Q: The target is the toxin component of a toxin-antitoxin system: MDVSEALARLKFLMSHGQFQIVQRRSRMAMPVPVSLAKELVRQLTIKDFVKRERNRNNPLQFVWIFKTTDGQTYYIKFLFTEDYKKVIFISFHVDY

The starting antibody Fv, numbered sequentially along each chain, is: VH: QVQLVQSGAEVKKPGASVKVSCKASGYTFTLAAINWMRQAPGQGLEWMGLIYPNSRKTKYADKFQGRVTFTLDTSISTAYMELSRLRSDDTAVYYCARDEDGYPFFAYWGQGTLVTVSS VL: DVVMTQSPLSLPVTLGQPASISCRSSQSLLAYKGNNLLHWYLQKPGQSPQLLIYKASTRASGVPDRFSGSGSGTDFTLKISRVEAEDVGVYYCMQDLKSPYTFGQGTKLEIK

Structure prediction before any mutation:
Amino acid sequence: MDVSEALARLKFLMSHGQFQIVQRRSRMAMPVPVSLAKELVRQLTIKDFVKRERNRNNPLQFVWIFKTTDGQTYYIKFLFTEDYKKVIFISFHVDY
Amino acid sequence: QVQLVQSGAEVKKPGASVKVSCKASGYTFTLAAINWMRQAPGQGLEWMGLIYPNSRKTKYADKFQGRVTFTLDTSISTAYMELSRLRSDDTAVYYCARDEDGYPFFAYWGQGTLVTVSS
Amino acid sequence: DVVMTQSPLSLPVTLGQPASISCRSSQSLLAYKGNNLLHWYLQKPGQSPQLLIYKASTRASGVPDRFSGSGSGTDFTLKISRVEAEDVGVYYCMQDLKSPYTFGQGTKLEIK
């Protein structure tokens, strides 16, 4: 899967509600609201692509990293499920 | 120590098929896509498609869709490219290459396989 | 498809002189902060292509530092600071933004 395919698939899944944002139970920080997450994904382009890397826990799976700016810079890290029917956001937060 | 070793040159008639092999060594075969390129005599390089060894999913360039098939034998770390209904303009050197950590730029290429299609 | 256009297609160079090869893409290849999805290969006579430069400016392992890549977006340049005899061959740029992954037409570098 190249970056153009990954971006198109991400936008498709996000717009069809096929996503999950992972939250850490031990943190009190407010997550990025779903409405903001959808808006930030909608604005993503190739110029926001940082890299892809192997998932440490499953080296057959790739994670995708984007950064986009909308007043603040946001760090967005996600993977697709094996069937590519859902996107899982591992990280979605303000980046400094 | 990463190596891709291809099968030998082939001469075919129009309408026939050819199957080129690409044996990989020096890395975990299931971790990298195998890409196929060709180069007609005196011409540039052309990407034909790829196969992911872990999922066996394929992607073919539209130009070759319906005529090319990529397969694997993971027990011997070997990829295959079969091109059917050969015509004279399929005369080319065919290359396999490995992607780099899922990025389709190629540090490791096979030595090439000349396929000649003539009457 | 992303069209890759090289110039010049033929490049005769005197030994020890610099050489420069241009590559243009029909779409921007620029990703985040200077990450360009553009790569360079050299095919020496009778050999398979070899990777010279990846992501526009990063030399592949074992490539001499007289080779350098620059450019961003749609315009890219490969430079050889001092041409040597072993640099003879055909140079290709390639994009991996989206499939089909496409190559430039090639630039044949020759010693004159």

A: All structures and binding outcomes here are computed predictions, not measurements.

Q: What does VH Y103F do? Tyr103 rests against target Arg52 and hydrogen-bonds to its backbone.

A: Predicted binding is much weaker, and the variant cannot be placed reliably. Phenylalanine keeps the ring, so the missing hydroxyl and its hydrogen bond are the likely cause.

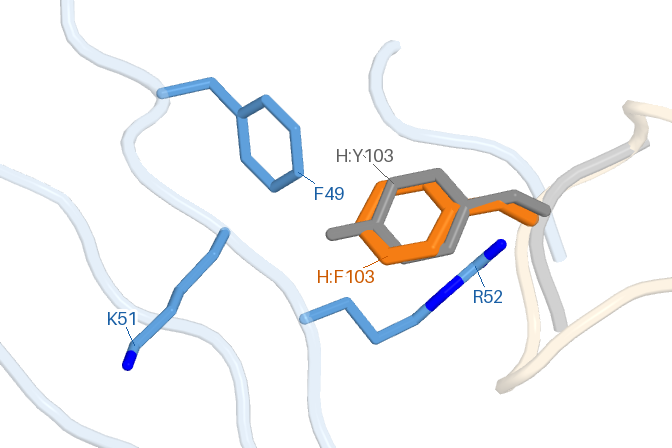
VH Y103F, with the old side chain in gray, the new one in orange, and target Phe49, Lys51 and Arg52 in blue. Dashes in these pictures mark polar contacts in a single prediction; the discussion ignores those that don't recur across predictions.

Q: VL Ser99 hydrogen-bonds through its backbone to target Asp2. What about S99G?

A: Predicted affinity falls sharply, leaving no dependable pose. Glycine could make the same bond, but its flexibility may loosen CDR-L3.

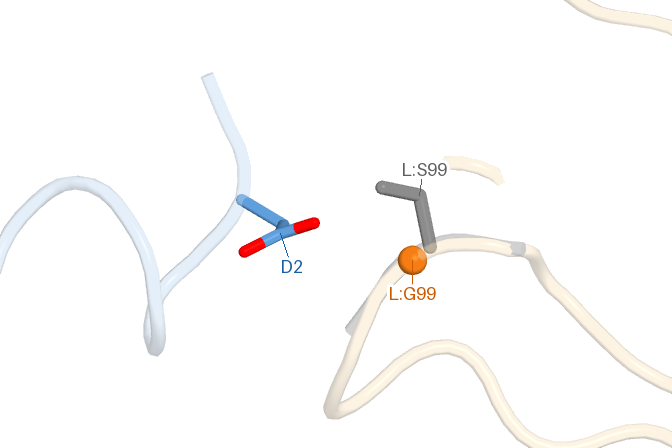
VL S99G, overlaid on the earlier design's pose, near target Asp2.

Q: And VL Y32H? Tyr32 forms backbone-to-backbone hydrogen bonds with target Lys47 and Phe49, and lies against Asp48, Val50 and Lys67.

A: This is a far poorer predicted binder, with uncertain contacts. The smaller, more polar ring probably covers that surface less well.

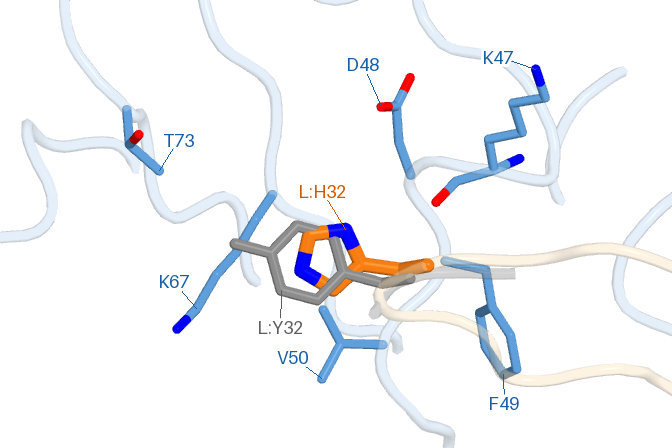
VL Y32H among target Lys47, Asp48, Phe49, Val50 and Lys67.

Q: VL Tyr101 sits against target Asp2 and hydrogen-bonds to it. How does Y101W fare?

A: It is predicted to impair binding severely. No clear pose emerges, but tryptophan lacks the hydroxyl that suits a carboxylate and may be too bulky.

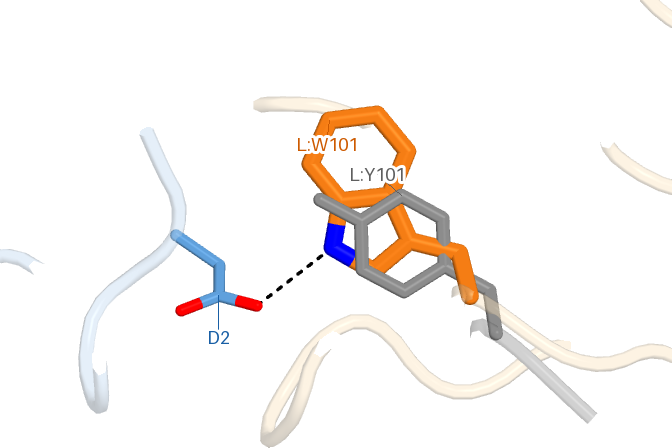
VL Y101W beside target Asp2.

Q: VH Thr30 only grazes target Leu60. What happens with T30E?

A: Predicted binding is weaker, and the placement is unreliable. A negative charge may be unwelcome beside the hydrophobic leucine.

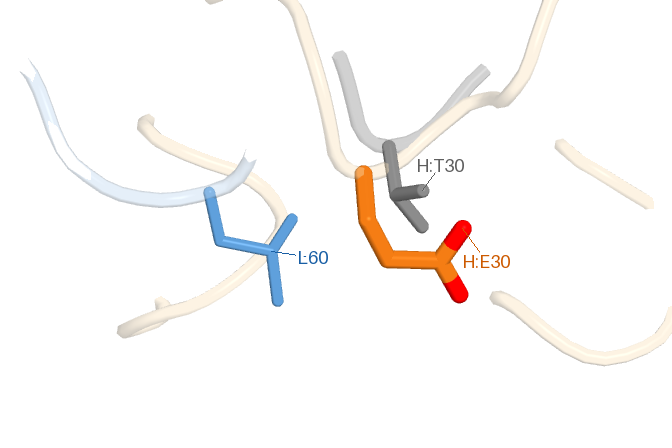
VH T30E near target Leu60.

Q: What about VH Y52V? Tyr52 hydrogen-bonds to the backbone of target Met1.

A: Predicted affinity falls steeply, with no trustworthy geometry. Valine is short and has no hydroxyl, so that bond is presumably lost.

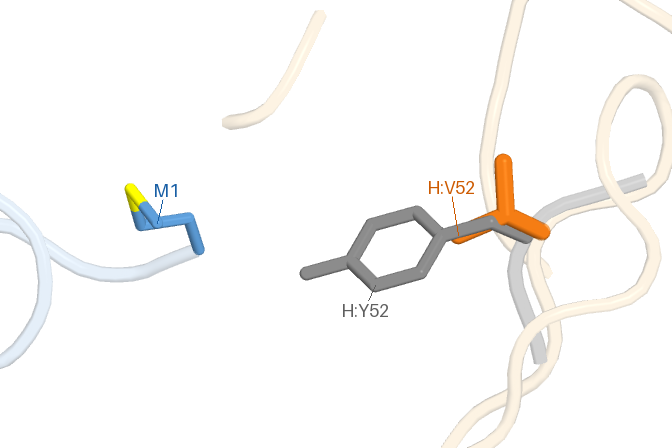
VH Y52V, overlaid on the earlier design's pose, near target Met1.

Q: VL Leu37 brushes target Val3 and Phe49. What does L37G do?

A: It gives a much poorer predicted binder without a settled pose. Such light contacts hardly explain the loss; leucine may also support the neighbouring antibody loops.

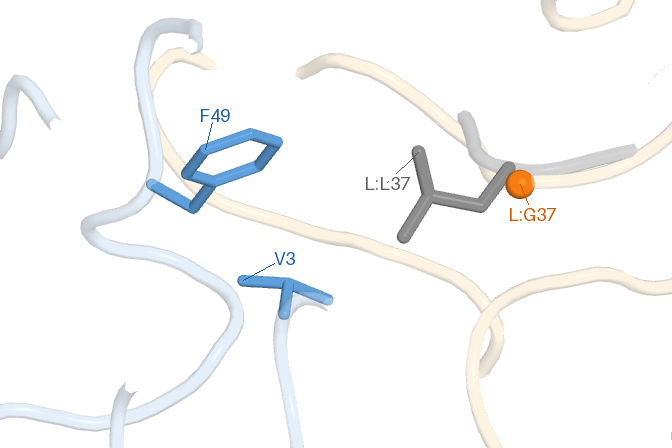
VL L37G, overlaid on the earlier design's pose, with target Val3 and Phe49.

Q: VH Ala107 has no consistent contact with the target. And A107Y?

A: The mutation is predicted to impair binding, and the pose is uncertain. Contacts offer no explanation, though a large ring might disturb the base of CDR-H3.

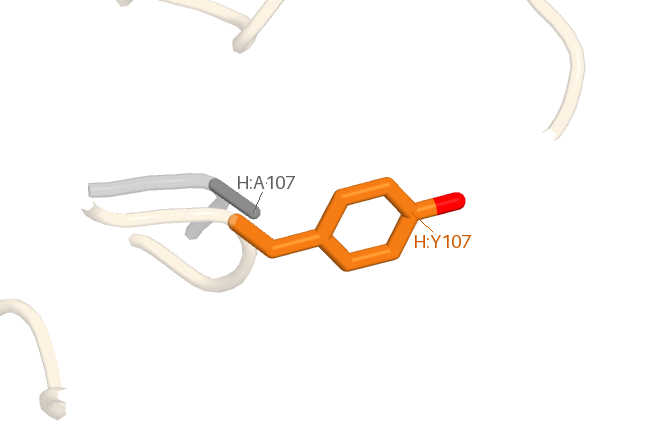
VH A107Y, with no target residue close enough to draw.

Q: VL Asp96 makes marginal contact with target Asp2. How does D96E compare?

A: Predicted binding is stronger, so this variant replaces the start as the best design so far. Glu96 also just grazes target Asp2, which does not explain the gain. Its extra length may put the same charge in a better place.

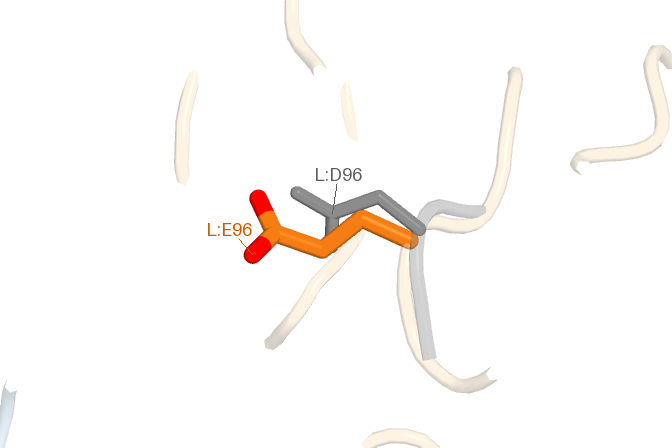
VL D96E, with no target residue close enough to draw.

Q: With D96E kept, what does VH L31G do? Leu31 nestles against target Pro59 and Leu60, and its backbone hydrogen-bonds to target Arg54.

A: Predicted affinity falls a long way, and no reliable pose remains. Removing the side chain probably gives up the hydrophobic contact and may loosen the backbone.

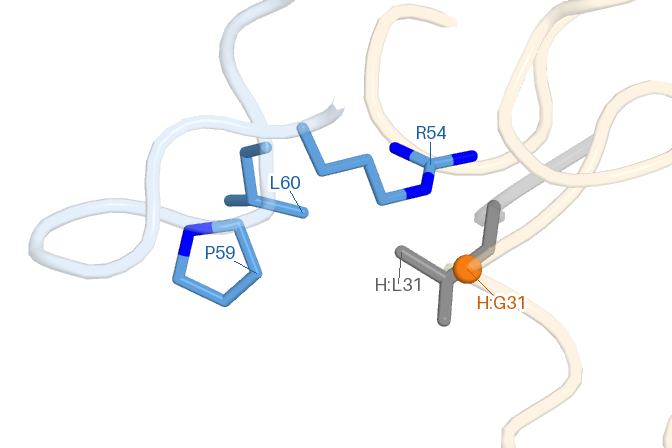
VH L31G with target Arg54, Pro59 and Leu60.

Q: The backbone of VH Gly102 hydrogen-bonds to target Arg52. What about G102M?

A: Predicted binding is far weaker, with the contacts unresolved. There may be no room for a side chain, or the loop may need a conformation that favors glycine.

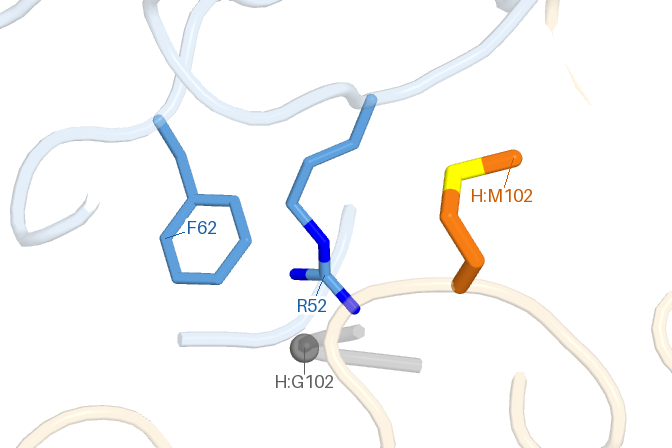
VH G102M, overlaid on the earlier design's pose, with target Arg52 and Phe62.

Q: And VH K57Y? Lys57 skims target Glu82, Asp83 and Tyr84.

A: It is predicted to impair binding greatly, and its placement is unclear. Lysine's positive charge may complement this acidic loop even without close contact.

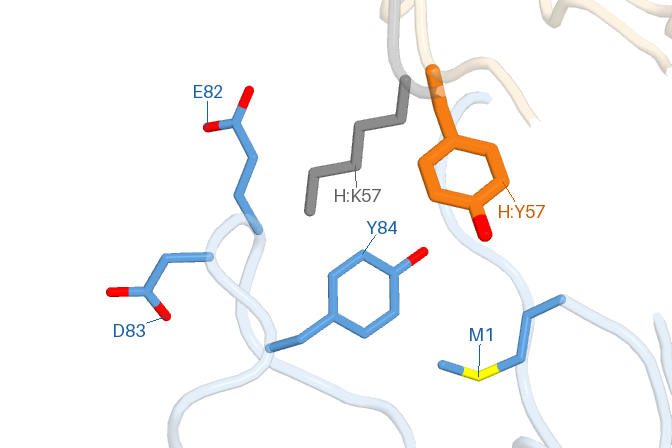
VH K57Y near target Met1, Glu82, Asp83 and Tyr84.

Q: VL Ala31 rests on target Phe49. How does A31V do?

A: The variant is a far poorer predicted binder and has no convincing pose. Branched valine may crowd a snug site, disturbing the backbone bonds of neighbouring VL Tyr32.

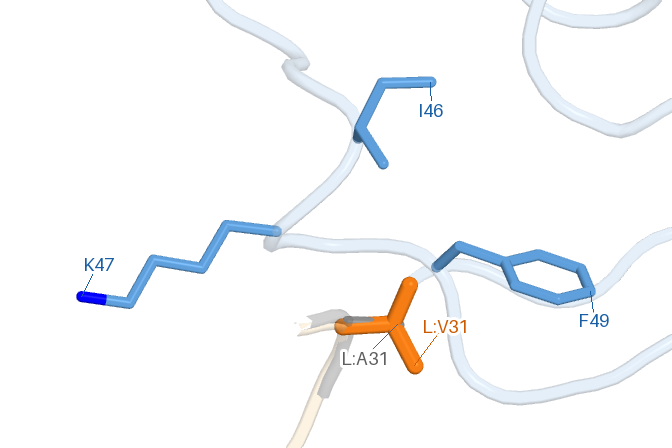
VL A31V beside target Ile46, Lys47 and Phe49.

Q: Back at VH Thr30, on the fringe of target Leu60, what does T30L do?

A: Predicted affinity rises, and T30L joins VL D96E in the best design so far. Leu30 still only brushes target Leu60. Given the result with glutamate, a nonpolar side chain may suit this edge, although no new contact confirms that.

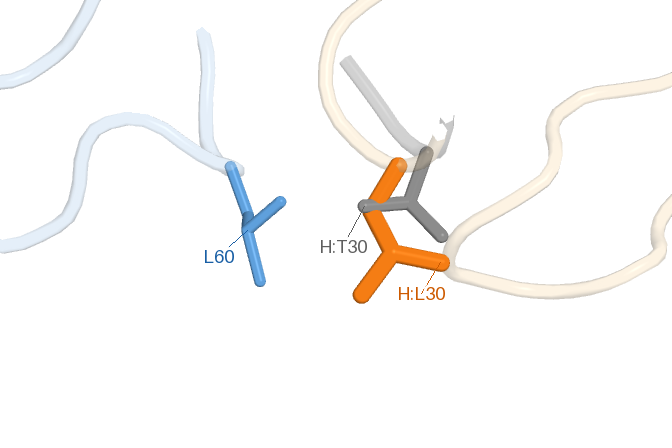
VH T30L near target Leu60.

Q: What about VL Y32T? Tyr32 still pairs with the backbone of target Lys47 and Phe49 and covers Asp48, Val50 and Lys67.

A: Predicted binding is much weaker, with no well-defined pose. Threonine, like histidine, keeps the backbone groups, which suggests that tyrosine's large ring is needed to seat them.

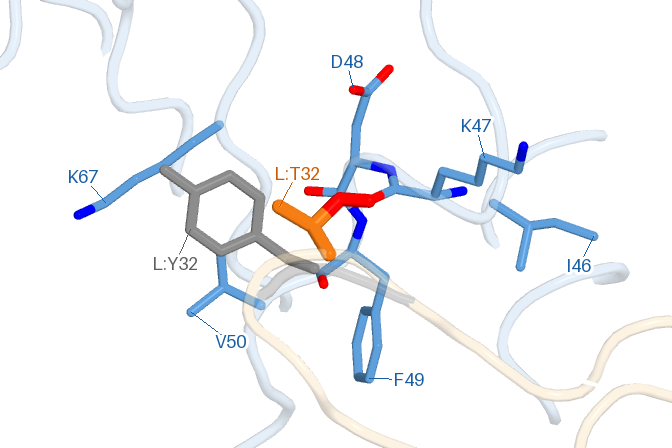
VL Y32T among target Ile46, Lys47, Asp48, Phe49, Val50 and Lys67.

Q: VH Ala32 lightly contacts target Arg54. What happens with A32Y?

A: It is predicted to improve binding over the best design so far, and it is kept. VH Tyr32 remains in only glancing contact with target Arg54, so the cause is unclear. The ring might steady CDR-H1.

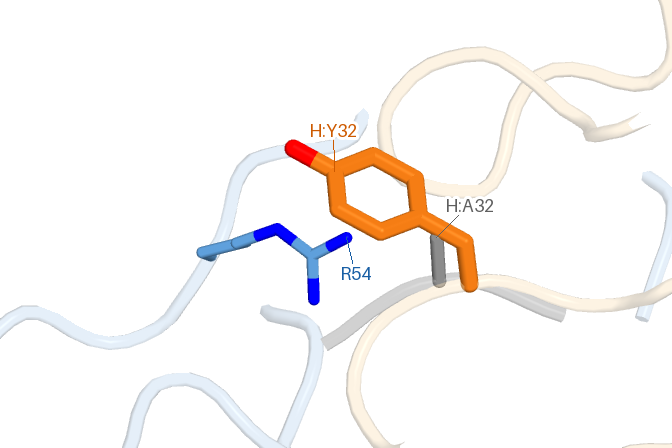
VH A32Y near target Arg54.

Q: Which design comes out best overall?

A: The one combining VL D96E with VH T30L and A32Y: VH: QVQLVQSGAEVKKPGASVKVSCKASGYTFLLYAINWMRQAPGQGLEWMGLIYPNSRKTKYADKFQGRVTFTLDTSISTAYMELSRLRSDDTAVYYCARDEDGYPFFAYWGQGTLVTVSS VL: DVVMTQSPLSLPVTLGQPASISCRSSQSLLAYKGNNLLHWYLQKPGQSPQLLIYKASTRASGVPDRFSGSGSGTDFTLKISRVEAEDVGVYYCMQELKSPYTFGQGTKLEIK

It is a far better predicted binder than the start, with moderate confidence in its modelled interface. Most starting contacts persist. VL Glu96 now forms a salt bridge with target Arg52, not seen when D96E first enters, and VH Lys59 keeps its salt bridge to target Glu5 but loses the one to Asp2.

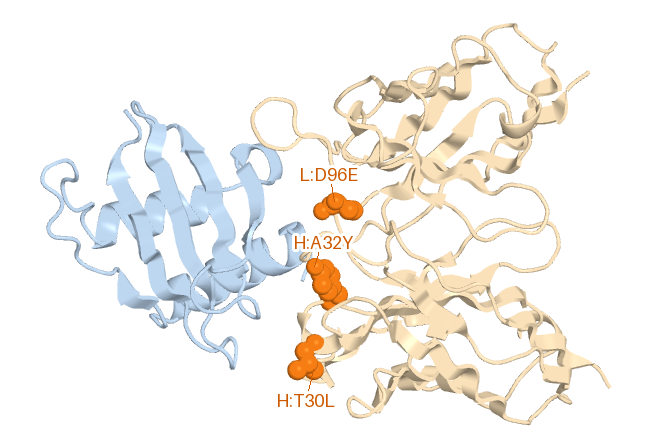
The final complex, with the target in pale blue, the binder in pale orange and the side chains that differ from the start as orange spheres.

Q: What does this target want from a binder?

A: Along target Lys47 to Arg52, the predictions favor hydrogen bonds to the exposed backbone, supplied by VL Tyr32, VL Asn35 and VH Tyr103, with small residues alongside at VL Ala31 and VH Gly102. At the target's N-terminus, they favor hydrogen-bonding tyrosines at VH 52 and VL 101, supported by backbone bonds from VL Leu97 and Ser99. Target Pro59 and Leu60 suit a hydrophobic partner, VH Leu31.

The modelled charges are complementary: VL Glu96 and VH Asp101 meet target Arg52 and Arg54, while VH Lys57 and Lys59 face acidic residues. The roles of VL Asn35 and Leu97 and of VH Lys59 and Asp101 rest on modelled contacts alone, as no variant changes them.

The predicted gains come at lightly contacting positions, with glutamate at VL 96, leucine at VH 30 and tyrosine at VH 32. Light contact does not make a position free to change, however, as VL Leu37 and VH Lys57 show. The predictions disfavor replacing the hydrogen-bonding tyrosines, enlarging VL Ala31, VH Gly102 or VH Ala107, trimming interface residues to glycine, and putting a negative charge beside target Leu60.